Student: The target is a DUF2769 domain-containing protein, possibly just one domain of it: MPKPVPDTEESMNVCRRFCGPCPSFKPNKLNEFDPHALFCARGKTQKPMSEVEDHGCNCFGCDLFSQYELEGGYFCFYGIEGKK

The starting antibody Fv, numbered sequentially along each chain, is: VH: QVQLTESGPGLVAPSQSLSITCTVSGFSISDKFLHWVRQPPGKGLEWLVVIFPDDRARYNSALKSRLSISKDNSKSQVFLKMNSLQTDDTAMYYCARLGSRNYWGQGTTLTVSS VL: DIELTQSPATLSVTPGDSVSLSCRASQSVFKALHWYQQKSHESPRLLIKYASKLESGIPSRFSGSGSGTDFTLSINSVETEDFGMYFCQQRLTAESTFGGGTKLEIK

A model of the two together, with the target as the first chain:
Amino acid sequence: MPKPVPDTEESMNVCRRFCGPCPSFKPNKLNEFDPHALFCARGKTQKPMSEVEDHGCNCFGCDLFSQYELEGGYFCFYGIEGKK
Amino acid sequence: QVQLTESGPGLVAPSQSLSITCTVSGFSISDKFLHWVRQPPGKGLEWLVVIFPDDRARYNSALKSRLSISKDNSKSQVFLKMNSLQTDDTAMYYCARLGSRNYWGQGTTLTVSS
Amino acid sequence: DIELTQSPATLSVTPGDSVSLSCRASQSVFKALHWYQQKSHESPRLLIKYASKLESGIPSRFSGSGSGTDFTLSINSVETEDFGMYFCQQRLTAESTFGGGTKLEIK
Repeated sequence: MPKPVPDTEESMNVCRRFCGPCPSFKPNKLNEFDPHALFCARGKTQKPMSEVEDHGCNCFGCDLFSQYELEGGYFCFYGIEGKK
Repeated sequence: QVQLTESGPGLVAPSQSLSITCTVSGFSISDKFLHWVRQPPGKGLEWLVVIFPDDRARYNSALKSRLSISKDNSKSQVFLKMNSLQTDDTAMYYCARLGSRNYWGQGTTLTVSS
Repeated sequence: DIELTQSPATLSVTPGDSVSLSCRASQSVFKALHWYQQKSHESPRLLIKYASKLESGIPSRFSGSGSGTDFTLSINSVETEDFGMYFCQQRLTAESTFGGGTKLEIK
């Protein structure tokens, strides 16, 4: 059962290792739009989806994904697990 | 409970096109990533394609020119098309939902033969 | 594309033996490496997720280790129901590639 990812510095440290080098993060400049990072805890990017390109996703191999039993992926596109 | 069920034509002639359907229950396909994987008789698993919640897709690069995927959220169905079938496309075709938990259909057999 | 190479292709053993199966990735997949068992005429069955986490309902004689590019599935004291095919799968990316498999067969 998916668990909410806490918005903490510990989570952010994991995110720096997995989301920072994510192939969709830097080319889309996702750090420049709210919530800037840690999308699985904070929500989807505020960048208009028509301007976001899919270059791949590291979410599926992220330590937070397995730790919190996530099922979705691409949280920068789709936001927090289970939210619309 | 999550269920996935594949259905398809069974037998198809070479050079024709395949269309197979995955019908799901127990979850919304608008919220999940759905995959197609095939297995030729006596051989290993070959990943084909994934469809995203918003209908984006990523394809196996070796097969990309012959594959397309789509879905109908209102019918809870995912569709795989493959063009220019050859005998080596003969395989069991599975649909799957892969996450922290995995759900596989029972598969549907496609035979490509004259 | 991430390629997975499994070895050996076939492993012949007697029940009670302990064995190790290898999976090597062409680039680092961190711990996003999963192991499946498949018996004849069945869908693949997940054994190990994230390199070393045993799936619920899987006997404790199965274990996994490794990270990065080199991974091992171990079976302590093989039982007769363990014979069949074993596949590794990477799921670092949305593209879920599989290894070629190792056949575990009775000697």

All structures and binding changes here are computed predictions, not laboratory measurements.

What happens in the first trial, with VH R58K, VL Y50L and VL A94T?

Tutor: The modelled interaction gets much weaker. Originally, VH R58 in CDR-H2 forms a salt bridge with target D54, VL Y50 in CDR-L2 rests against target F65 and S66, and VL A94 in CDR-L3 meets target F60. The variant has no reliable pose, and no single change can be blamed.

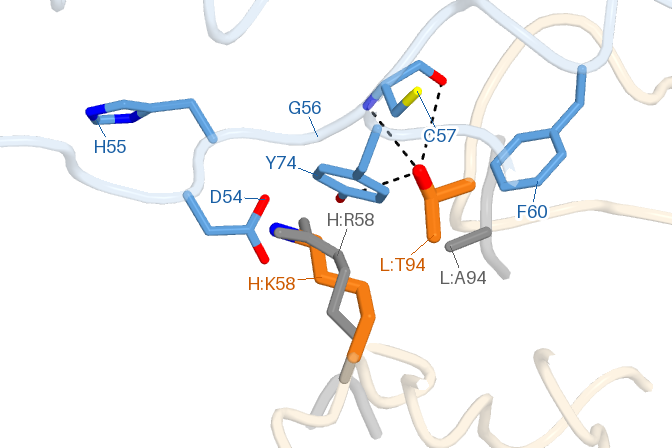
VL A94T and VH R58K near target D54, F60 and Y74, with old side chains gray, new ones orange and target residues blue. These views use one predicted model apiece and draw its polar contacts as dashes; the text counts only contacts that most of the models share.

Student: What about VH S100N and R101N in CDR-H3, with VL F30Y in CDR-L1?

Tutor: The calculation is essentially indifferent, so the starting design remains the incumbent. VH N100 touches target E69 as serine does, and VH N101 grazes target E71, where arginine has no stable contact. VL Y30 trades contact with target F18 for a brush with G61.

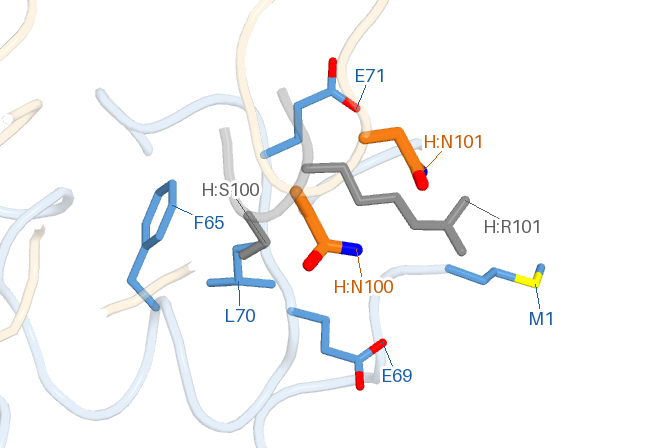
VH S100N and R101N beside target E69, L70 and E71.

Student: And VH R58L alone?

Tutor: It is strongly disfavored by the calculation, with no dependable pose. Leucine cannot replace arginine's salt bridge to target D54, which suggests this position needs a positive charge.

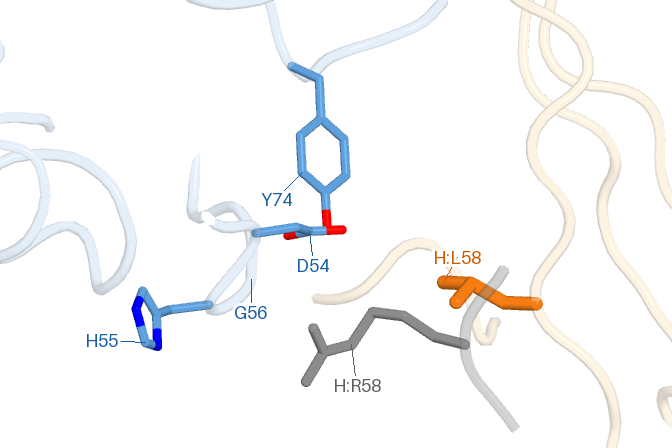
VH R58L near target D54 and Y74.

Student: How does VH F33K in CDR-H1 fare?

Tutor: The modelled interaction weakens sharply. The phenylalanine lies against target G72, Y74 and Y78, whereas the lysine variant cannot be placed reliably. Exposed glycine backbone and tyrosine rings probably suit a flat, nonpolar partner better than a flexible, charged one.

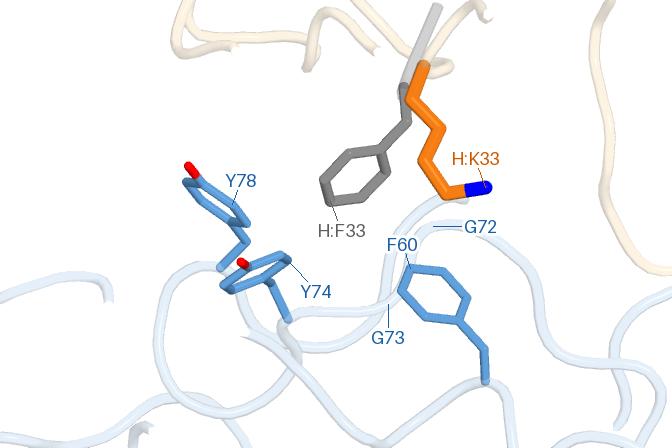
VH F33K among target G72, Y74 and Y78.

Student: Suppose we pair VH R56G in CDR-H2 with VL T93F in CDR-L3.

Tutor: The calculation heavily disfavors the pair. Glycine removes the side chain that hydrogen-bonds to target V52's backbone and leans on F77, while phenylalanine adds bulk where threonine only skims target F60. Without a trustworthy pose, either could be responsible.

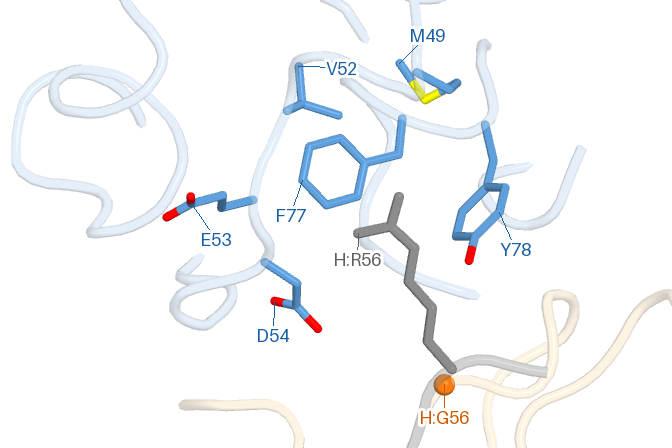
VH R56G near target V52 and F77.

Student: What comes of VH F33Y and S100L, plus VL L92D in CDR-L3?

Tutor: A much weaker modelled interaction, and the pose is uncertain. The changes add a hydroxyl to the ring facing target Y74 and Y78, put a greasy side chain by target E69, and introduce charge where leucine grazes target C57, F60 and G61. Each is a plausible mismatch.

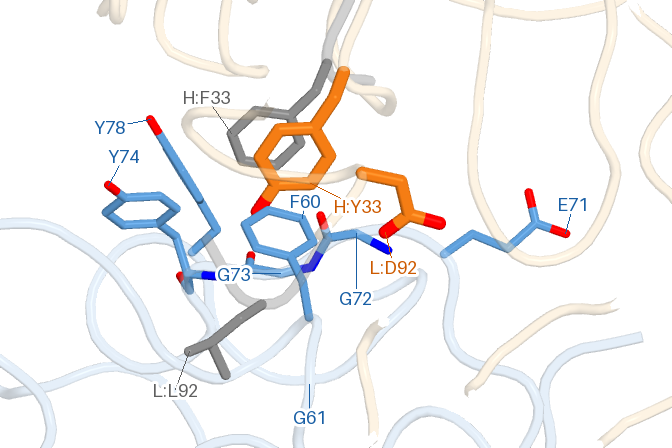
VH F33Y and VL L92D, laid onto the earlier design's pose, near target F60, G61, Y74 and Y78.

Student: How about VH R56L, VH S100R and VL Y50L?

Tutor: These are strongly disfavored by the calculation and give no credible pose. VH L56 cannot donate arginine's hydrogen bond to target V52, and VL L50 lacks the ring that meets target F65. Arginine might seem suited to target E69, but it is far bulkier than the serine it replaces.

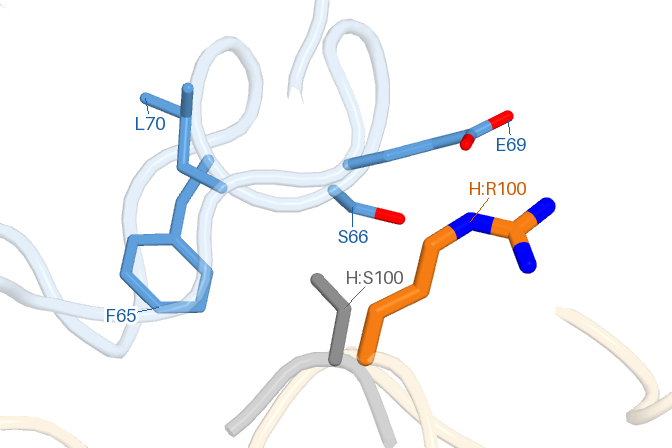
VH S100R near target F65, E69 and L70.

Student: What do VH G99S in CDR-H3 and VL F30R do?

Tutor: The modelled interaction gets stronger, making this the incumbent. VL R30 keeps the contact with target F18 and adds a hydrogen bond to G61's backbone and a salt bridge with D63. VH S99 sits against target E71, which glycine hardly reaches, and E71 also gains a hydrogen bond from VH S100 and a salt bridge with VH R101. Both changes plausibly suit this acidic surface, though their shares are unknown.

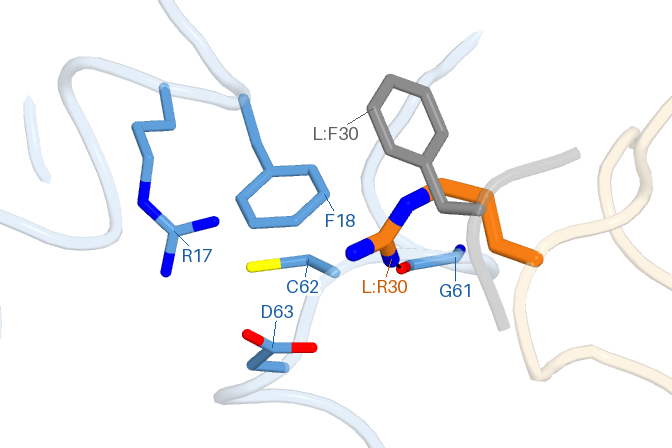
VL F30R beside target F18, G61 and D63.

Student: Building on that, what about VH R56H?

Tutor: It is disfavored by the calculation. Arginine reaches target F77 and the backbones of M49 and V52, while the shorter histidine hydrogen-bonds to target D54 instead. VH S99 gains a bond to target G72's backbone, but VH S100 and R101 lose their bonds to target E71, so the cost may be partly indirect.

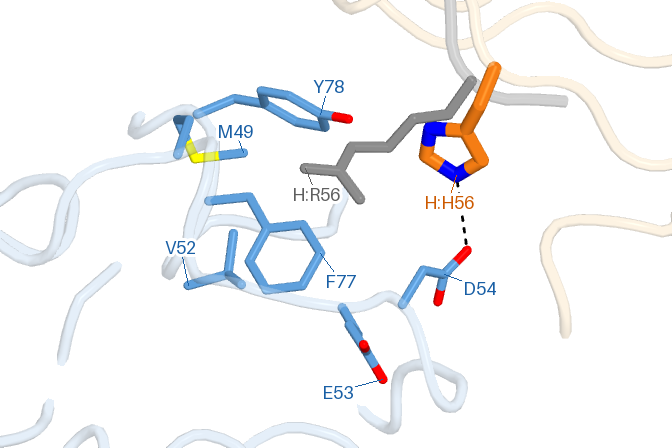
VH R56H near target M49, V52, D54 and F77.

Student: And VL R91F in CDR-L3?

Tutor: This gives a stronger modelled interaction and becomes the incumbent. Phenylalanine settles against target F60, which arginine only brushes, so a ring seems the better partner for that nonpolar side chain. Elsewhere, VH R101 gains a backbone hydrogen bond to target E71, and framework residue VL K49 bridges to target E69. VH S100 loses its bond to E71, and VL A94 its contact with F60.

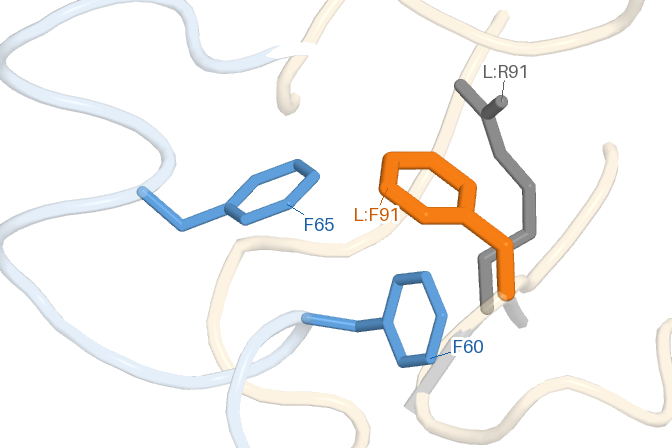
VL R91F beside target F60 and F65.

Student: What follows from VH F33W with VL F91V?

Tutor: The modelled interaction becomes far weaker. Tryptophan keeps target G72, G73 and Y74 and reaches F60, but loses Y78. Valine scarcely reaches target F60. Both changes disturb aromatic contacts, so either may contribute.

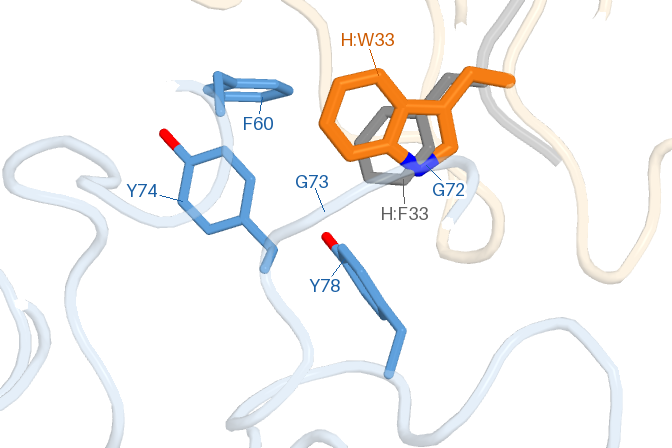
VH F33W among target F60, G72, G73, Y74 and Y78.

Student: What about VH R97S in CDR-H3, VL K53Y in CDR-L2 and VL L92W?

Tutor: The calculation strongly disfavors them. VH S97 loses arginine's salt bridges with target E71 and E81. VL Y53 gives up lysine's bridge to target E69 and its bond to S66's backbone. VL W92 does rest on target G61, but the pose shifts. Removing positive charge opposite these glutamates is a likely cost.

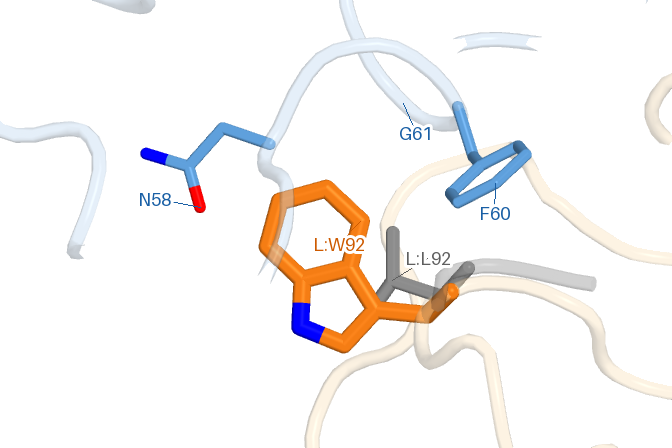
VL L92W near target F60 and G61.

Student: And VH R56K, VH R58K and VL Y50H together?

Tutor: They are favored by the calculation and form the new incumbent. VH K58 preserves the salt bridge with target D54, while VH K56 makes no lasting contact, so arginine's contacts there appear dispensable. VL H50 still meets target F65, S66 and E69 but drops tyrosine's bond to L70's backbone. VH S100 now bonds to that backbone, to E69's and, through its own backbone, to E71. The smaller ring may give it room, though no change is isolated.

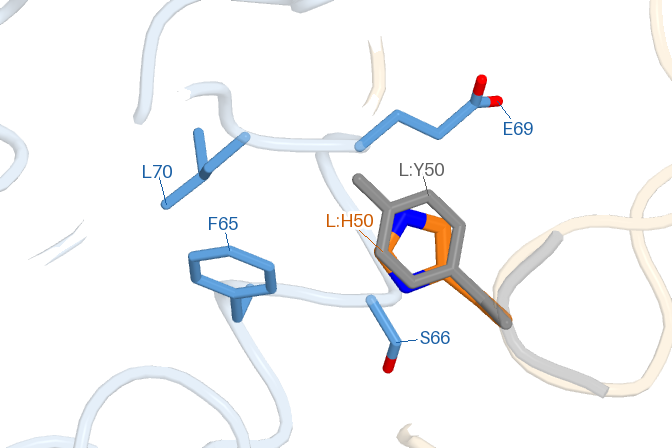
VL Y50H beside target F65, S66, E69 and L70.

Student: How does VH S100M do from there?

Tutor: The modelled interaction is much weaker. Methionine lies against target F65 and S66, abandoning serine's hydrogen bonds along E69 to E71. Despite new contacts elsewhere, VL R30 also loses its bonds to target G61 and D63. A small polar residue seems to fit best, consistent with asparagine being tolerated earlier.

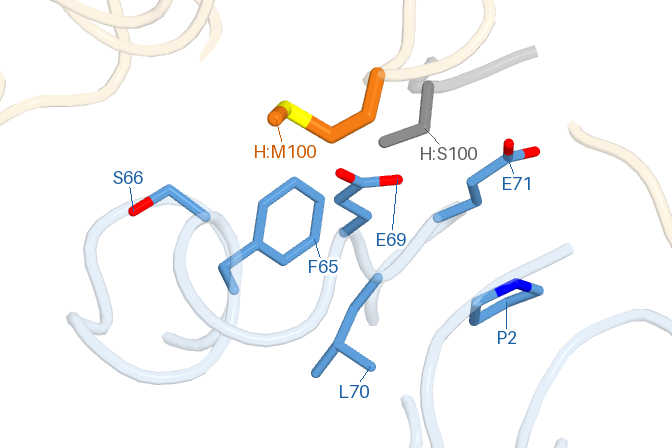
VH S100M near target F65, S66, E69, L70 and E71.

Student: What about VH F52W in CDR-H2?

Tutor: It is heavily disfavored by the calculation. Phenylalanine nestles against target Y74 and Y78, while tryptophan leaves no convincing pose. The larger ring may simply not fit.

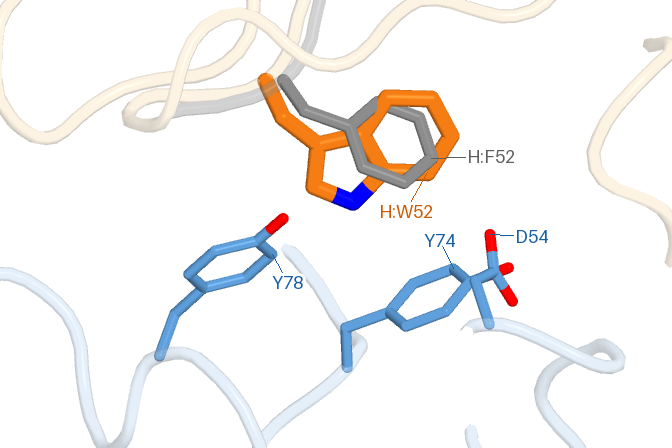
VH F52W, laid onto the earlier design's pose, near target D54, Y74 and Y78.

Student: And VH R101V with VL H50S?

Tutor: The modelled interaction gets weaker. Valine retains arginine's contacts with target P2 and E71, including the backbone hydrogen bond. Serine keeps only target S66, losing F65 and E69, and VL K53 loses its bridge to E69. That points toward the missing ring, although the lost VH charge could also matter.

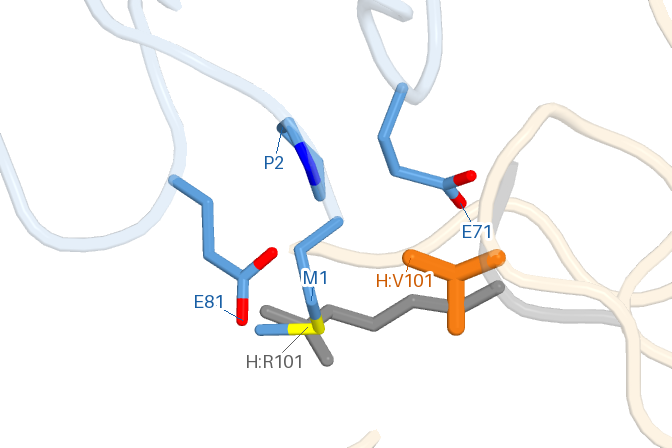
VH R101V near target P2, E71 and E81.

Student: What happens with VH F52Y, VL A32M in CDR-L1 and VL T93L?

Tutor: The calculation disfavors them by a wide margin. VH Y52 keeps target Y74 and Y78, VL M32 meets target F60 more fully than alanine, and VL L93 still only skims it. Those contacts don't explain the drop. It may reflect losses elsewhere, including VH K58's bridge to target D54 and VH S99's bond to target G72.

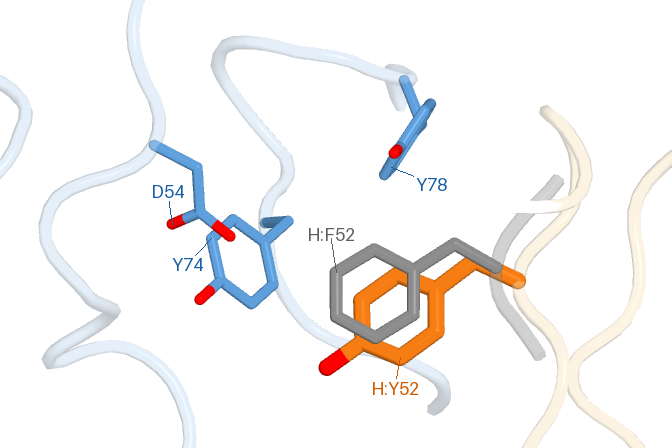
VH F52Y beside target D54, Y74 and Y78.

Student: And VH F33Y with VL H50Y and K53R?

Tutor: The modelled interaction weakens greatly. VH Y33 hydrogen-bonds to the backbones of target G72 and G73 but loses Y74. VL Y50 regains its bond to target L70, and VL R53 keeps the E69 bridge while adding S66 and Q67. Meanwhile VH S99 loses its bond to target G72, and VH S100 those to L70 and E71. The new hydroxyls may be displacing CDR-H3 from its partners.

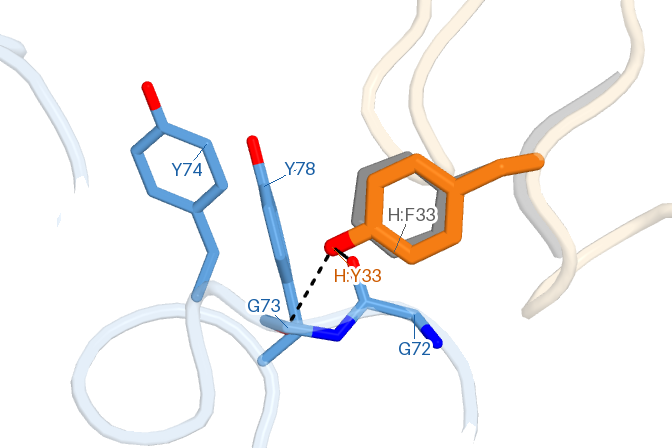
VH F33Y among target G72, G73, Y74 and Y78.

Student: Which design comes out best overall?

Tutor: The one carrying VH R56K, R58K and G99S with VL F30R, Y50H and R91F. Its modelled interaction is far stronger than the starting design's, and its interface is confidently predicted: VH: QVQLTESGPGLVAPSQSLSITCTVSGFSISDKFLHWVRQPPGKGLEWLVVIFPDDKAKYNSALKSRLSISKDNSKSQVFLKMNSLQTDDTAMYYCARLSSRNYWGQGTTLTVSS VL: DIELTQSPATLSVTPGDSVSLSCRASQSVRKALHWYQQKSHESPRLLIKHASKLESGIPSRFSGSGSGTDFTLSINSVETEDFGMYFCQQFLTAESTFGGGTKLEIK

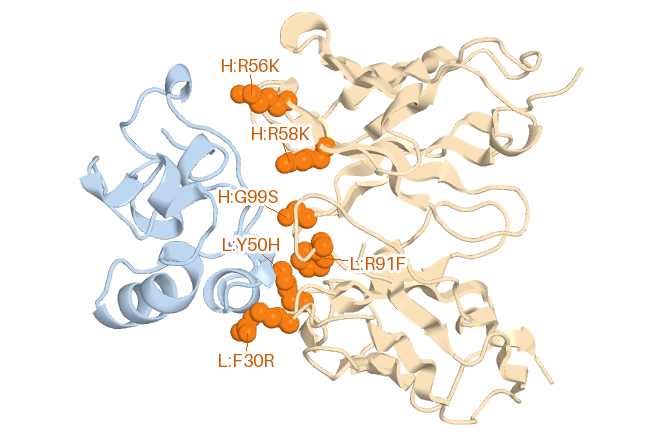
The final complex, with the target pale blue, the binder pale orange and side chains that differ from the start as orange spheres.

Student: So what does this target want from a binder?

Tutor: The predictions favor phenylalanines on its aromatic patches: VH F33 and F52 against target Y74 and Y78, and VL F91 against target F60. They favor positive charges opposite its acids: VH K58 for target D54, VH R97 for E71 and E81, VL R30 for D63, and VL K49 and K53 for E69. Small polar residues at VH 99 and 100 suit the target's E69 to G72 loop, with a compact ring nearby at VL 50.

They argue against charge at VH 33, a larger ring at VH 52, a nonpolar residue at VH 58 and a long side chain at VH 100. Tyrosine or tryptophan at VH 33 and stripping charge opposite the glutamates also look unfavorable, though that evidence comes only from combined changes.